# Fitting an antibody to a Marinobacterium NTF2 family protein

On this site, leucines lie among acidic, basic and amide side chains on a largely helical surface. A binder must cover the greasy parts while leaving the polar groups with a partner or access to water. The target is a nuclear transport factor 2 (NTF2) family protein from Marinobacterium, and the binder is an antibody Fv.

Target sequence: MSNHITRDLISELELQRYQAMREADTDTLDKLLAADLSYTHSDGVTDSKRSYLQGVQAGKWKYRHIECQDHDIRIFGELAVITGNIQIDVDIEGIATHLNCRFLCIWQQMPDGWKLLAWQACRRLNESQ

Starting design: VH: QVQLQESGPELVKPGASVKISCKASGYSILLGSISWVKQSNGKSLEWIGIITPVIDVVNYNQKFKGKATLTVDQASSTAYMQLNSLTSEDSAVYYCVRLPRAEGGKLYWGQGTTLTVSS VL: DIVLTQSPSSIYASLGERVTLTCKASQDIDKRLNWFQQKPGKSPKTLIYRASNLADGVPSRFSGGGSGQDYSLTISSLEFEDIGIYYCLQSYRRPLTFGGGTRLEIK

Nothing here is measured: the structures and all effects on binding come from computation. Numbering runs sequentially along each chain. Binder residues are marked heavy or light, and unmarked residues belong to the target.

At the start, CDR-H1 meets D8, L9 and E12. CDR-H2 rests against E12, L13, Q16, K31 and L32, and CDR-H3 reaches L15. The light chain faces Q19, R22, E23, D25, R64 and H65. Each trial edits the current lead, initially this design, and is compared with it.

## Trial 1: heavy T52A/I55L/A102S

Do these edits leave binding unchanged?

Prediction: Yes, about unchanged, so the current lead stays.

In CDR-H2, heavy A52 keeps little of threonine's contact with Q16, while heavy L55 retains Q16 and L32 and adds L13. Heavy S102 in CDR-H3 only grazes L15. Hydrogen bonds shift too: heavy S33 gains one to Q16, light R32 replaces light D30 at H65, and light Y92 loses its bond to the R64 backbone. Gains and losses plausibly cancel.

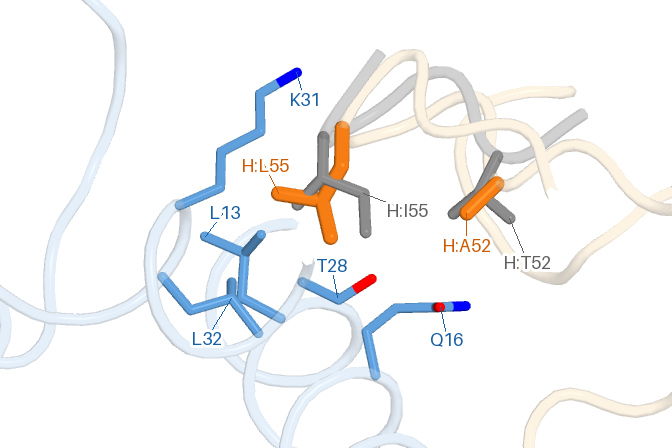
Heavy I55L and T52A near L13, Q16 and L32, with old side chains gray, new ones orange and target residues blue. Here and below, any dashes link polar atoms that lie close in one sampled model; only those that persist from model to model count as bonds in the text.

## Trial 2: heavy S33D and light R93K

These edits would impair recognition of the target. True?

Prediction: Not true; recognition improves, and this variant becomes the current lead.

Heavy S33 in CDR-H1 scarcely reaches Q16, whereas aspartate hydrogen-bonds to it, despite bringing a negative charge near E12. Light K93 in CDR-L3 stays against E23 but lacks arginine's bond to the R22 backbone. Heavy R101 also gains contact with Q19. A carboxylate is a good acceptor for glutamine's amide and may explain the gain, though neither edit is tested alone.

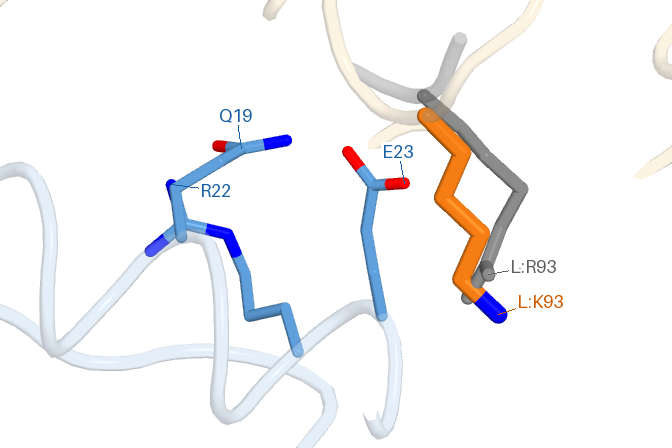
Light R93K beside Q19, R22 and E23.

## Trial 3: heavy R101M and light R94H

How does this variant compare with the current lead in affinity?

Prediction: It matches closely and is not carried forward.

Heavy M101 keeps arginine's contact with Q19 but leaves L15, which heavy A102 now covers. Light H94 trades the salt bridges to E23 and D25 for a hydrogen bond to E23, and its backbone bond to E23 survives. These substitute contacts seem to make up for the lost charges.

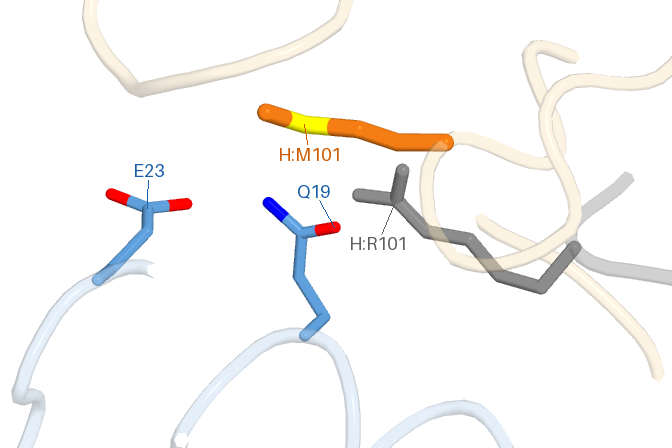
Heavy R101M near Q19 and E23, with the old binder laid onto the new pose.

## Trial 4: heavy V57T and light R32E

Would these edits strengthen the binder's grip?

Prediction: No, the grip weakens, and the current lead stays.

Heavy T57 in CDR-H2 meets K31 as valine does. Light R32 in CDR-L1 sits near the like-charged R22, so reversing its charge looks attractive, but light E32 finds no steady partner. Heavy R101 also loses Q19. That loss, or the added polarity at heavy 57, could account for the decline.

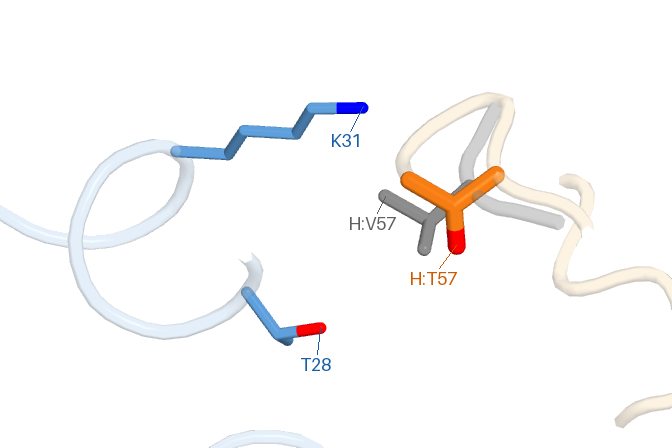
Heavy V57T beside T28 and K31.

## Trial 5: heavy A102L/E103R and light K93R

Is binding increased, decreased or unchanged by these edits?

Prediction: Greatly decreased, so the edits are dropped.

Heavy L102 reaches D8 and S11, where alanine only brushes L15, and light R93 recovers the bond to the R22 backbone. Heavy 103 has no steady contact with either charge. Heavy R101 leaves Q19 for a salt bridge with E12, and heavy V54 loses E12. This suggests an unfavorable rearrangement around CDR-H3, although the contacts hardly explain so large a fall.

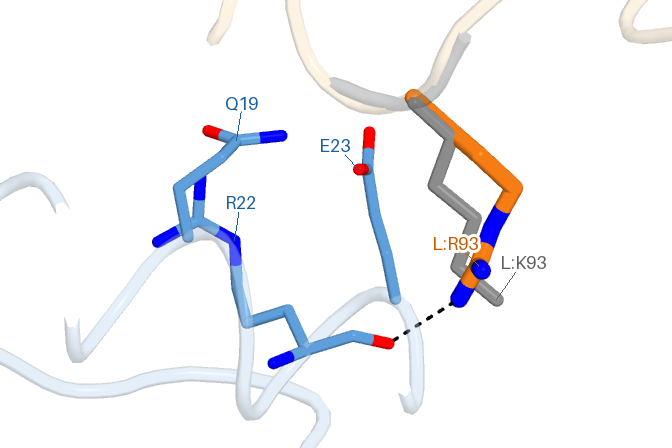
Light K93R near Q19, R22 and E23.

## Trial 6: heavy L30A/R101G and light R32K

Would these edits make a stronger or weaker binder?

Prediction: Much weaker, and the current lead stands.

Heavy A30 in CDR-H1 retains little of leucine's contact with L9. Heavy G101 gives up arginine's hold on L15 and Q19, and light K32 merely skims R22. Heavy L31 and the heavy G32 backbone both lose E12, and light R94 loses its salt bridge to D25. Shorter side chains probably leave nonpolar surface uncovered and loosen neighboring contacts.

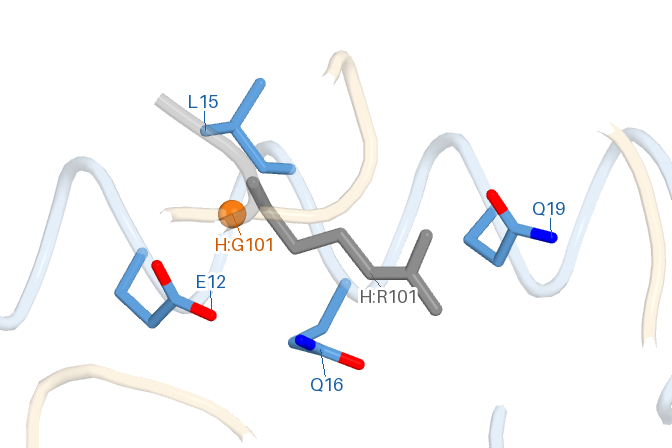
Heavy R101G near E12, L15, Q16 and Q19.

## Trial 7: heavy A102L and light R32F/K93R

Does this combination leave binding unchanged?

Prediction: No, binding goes down sharply, and the variant is set aside.

Heavy L102 meets S11 but does not settle against L15. Light F32 removes the positive charge near R22 while making little contact with it, and light R93 regains its bond to the R22 backbone. These modest changes do not explain the size of the loss.

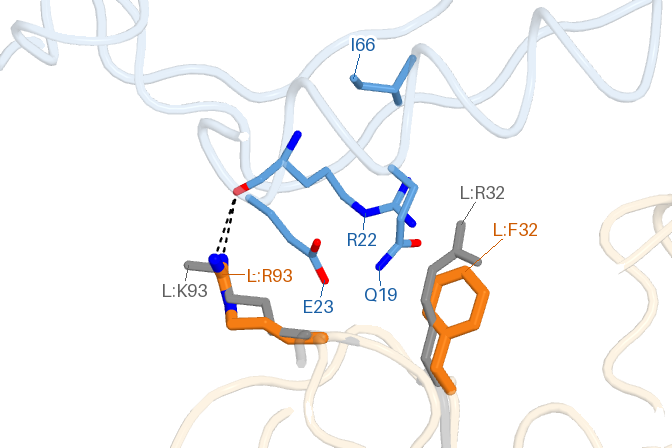
Light K93R and R32F near Q19, R22, E23 and I66.

## Trial 8: heavy G32Y and light Y92L/K93E

These edits would impair recognition of the target. True?

Prediction: True, severely, so the current lead stays.

The variant cannot be placed reliably on the target, leaving only the old contacts as clues. The heavy G32 backbone bonds to E12, where tyrosine may be too bulky. Light Y92 lies against R22 and bonds to Q19 through its backbone and to the R64 backbone through its side chain; leucine cannot make the latter bond. Light E93 would put an acid beside E23. Any of these could contribute.

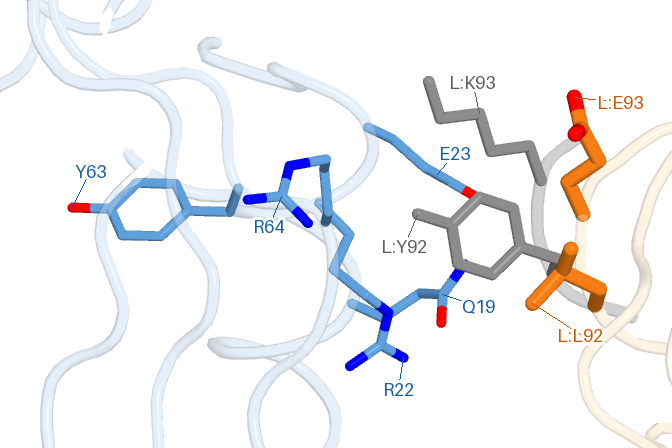
Light Y92L and K93E near Q19, R22, E23 and R64.

## Trial 9: heavy L30Q/G32D/V57P

How does this variant's affinity compare with that of the current lead?

Prediction: It falls far short and is not kept.

No dependable binding arrangement emerges here either. Glutamine would replace the nonpolar partner of L9, aspartate would add negative charge near E12, and proline could distort CDR-H2 where valine meets K31. These are possible causes, and the trial cannot separate them.

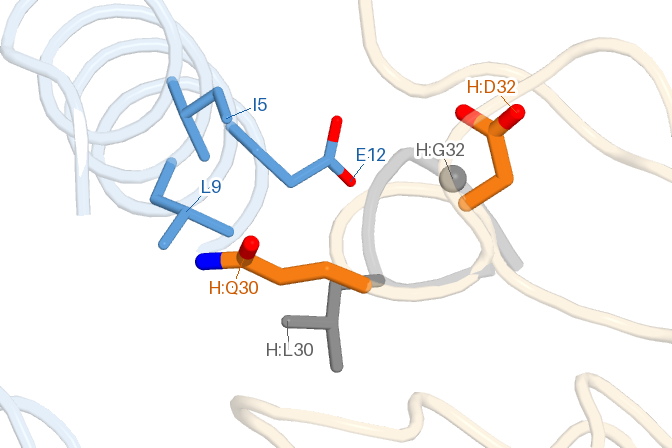
Heavy L30Q and G32D near I5, L9 and E12, with the variant laid onto the earlier design's pose.

## Trial 10: heavy P100L/A102L and light K93R

Would these edits tighten the hold on the target?

Prediction: Yes, binding strengthens, and this variant becomes the current lead.

Heavy L102 now spans D8, S11 and L15, far beyond alanine's light touch on L15. Light R93 lies against E23 as lysine does. Heavy 100 makes no steady contact before or after.

Heavy A102L and light K93R also appear in trials 5 and 7, where predicted binding falls and leucine does not settle on L15. Removing the proline may let CDR-H3 seat that leucine better. However, those trials each carry another edit, so heavy P100L is not isolated.

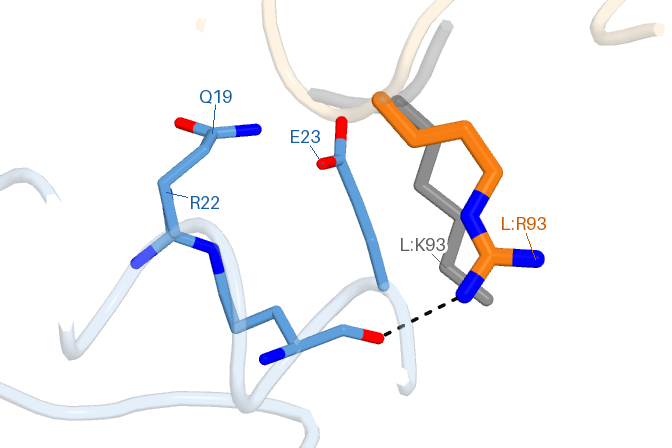
Light K93R alongside Q19, R22 and E23.

## Trial 11: heavy V54L/E103R and light R32F

Should binding be classed as increased, decreased or unchanged?

Prediction: Essentially unchanged, so the current lead stays.

Heavy L54 in CDR-H2 covers L9, E12 and L13 just as valine does, and heavy 103 still has no steady partner. Light F32 keeps contact with R22 without the like charge. Heavy R101 gains E12 and Q16, but hydrogen bonds from heavy D33 to Q16 and from the light Y92 backbone to Q19 disappear. The exchange appears even.

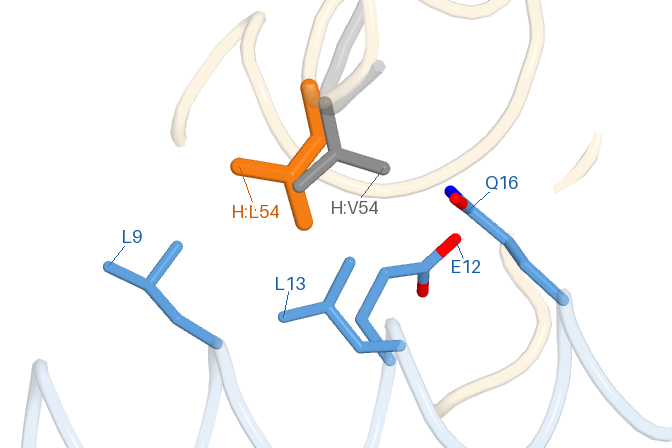
Heavy V54L near L9, E12, L13 and Q16.

## Trial 12: heavy S28P/V54L and light R32F

Is the result a stronger or weaker binder?

Prediction: Neither; it is comparable and does not replace the current lead.

Heavy 28 in CDR-H1 has no steady target contact as serine or proline. Heavy L54 and light F32 keep their predecessors' partners, with the same gains and losses elsewhere as in trial 11. The loop seems to tolerate proline here.

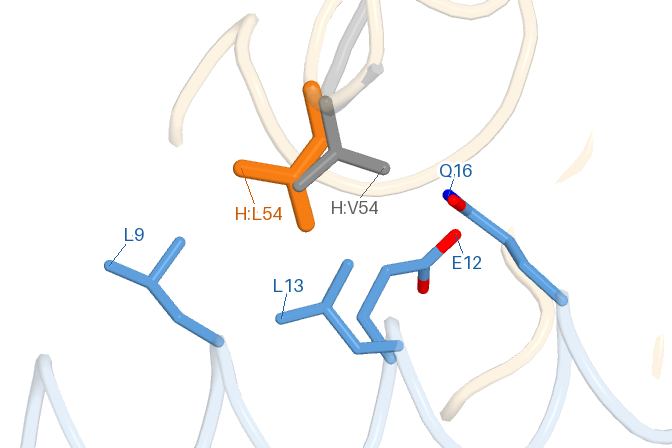
Heavy V54L beside L9, E12, L13 and Q16.

## Trial 13: heavy G32A/D33E/L102E

Do these edits leave binding where it is?

Prediction: No, binding goes down, and the current lead remains.

Heavy A32 loses glycine's backbone bond to E12. Heavy E33 keeps both the bond to Q16 and the like charge near E12. Heavy E102 abandons D8 and S11 and only grazes L15, as might be expected of an acid facing an aspartate and a leucine. Heavy I55 gains Q16, while heavy R101 comes near the positive R22. The changes at heavy 32 and 102 are the likeliest costs.

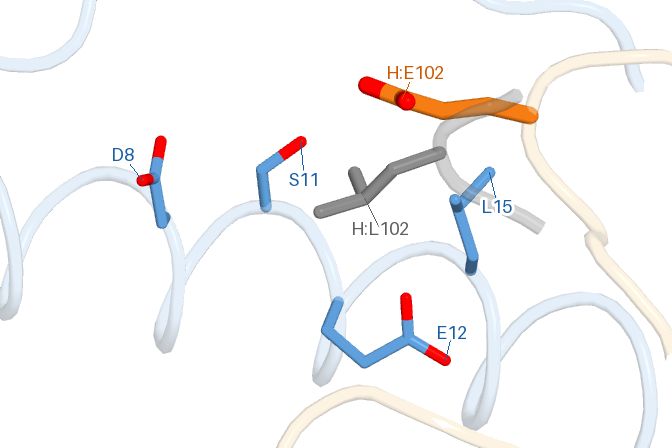
Heavy L102E near D8, S11, E12 and L15.

## Trial 14: heavy V54L and light R32F

This pair would impair recognition of the target. True?

Prediction: Not true; recognition stays steady, and the current lead is retained.

Heavy L54 again covers L9, E12 and L13, and light F32 rests against R22. Heavy R101 again gains E12 and Q16 as the bonds from heavy D33 and the light Y92 backbone are lost. The match with trials 11 and 12 suggests that heavy E103R and S28P each matter little in this background.

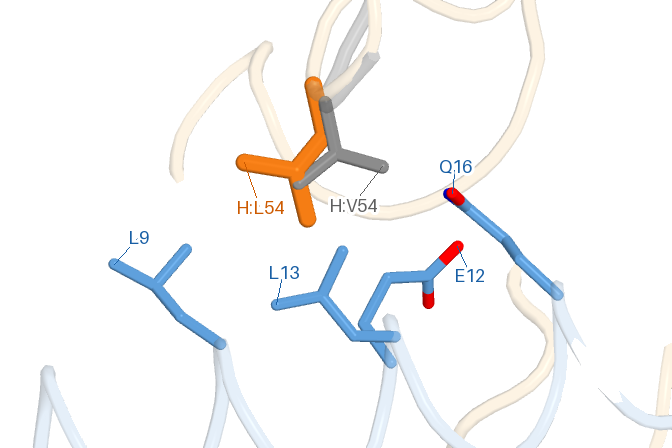
Heavy V54L with L9, E12, L13 and Q16.

## What this target wants from a binder

The best design comes from trial 10. It carries heavy S33D/P100L/A102L, with light 93 back to its original arginine. It is predicted to bind far better than the start, with a confidently modelled interface.

Final design: VH: QVQLQESGPELVKPGASVKISCKASGYSILLGDISWVKQSNGKSLEWIGIITPVIDVVNYNQKFKGKATLTVDQASSTAYMQLNSLTSEDSAVYYCVRLLRLEGGKLYWGQGTTLTVSS VL: DIVLTQSPSSIYASLGERVTLTCKASQDIDKRLNWFQQKPGKSPKTLIYRASNLADGVPSRFSGGGSGQDYSLTISSLEFEDIGIYYCLQSYRRPLTFGGGTRLEIK

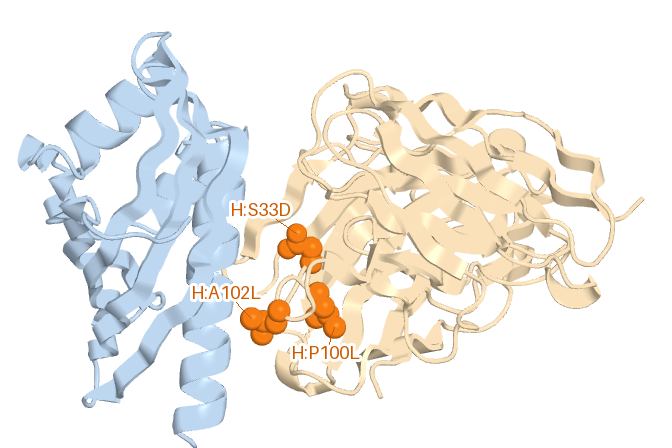
The final complex, with the target pale blue, the binder pale orange and side chains that differ from the start as orange spheres.

Because edits come in groups, preferences at single positions are inferences. The predictions favor nonpolar cover from the heavy chain: leucines at heavy 30 and 31 against L9, D8 and E12, valine or leucine at heavy 54 over L9 and L13, and isoleucine or leucine at heavy 55 against L32. Leucine at heavy 102 spans D8, S11 and L15, but accompanies a predicted gain only alongside heavy P100L.

Around that cover, they favor glycine at heavy 32 for the backbone bond to E12, aspartate at heavy 33 for Q16, and a long side chain at heavy 101 for Q19. The light chain contributes D30 for H65, Y92 for Q19, R22 and R64, a basic residue at light 93 beside E23, and arginine or histidine at light 94 to bond with E23.

The predictions argue against combinations that replace heavy G32, shrink heavy L30 or make it polar, strip the side chain from heavy 101, or remove light Y92. They also disfavor variants with acids at heavy 102 or light 93, which face acidic target residues, and show no gain from those that remove the positive charge at light 32.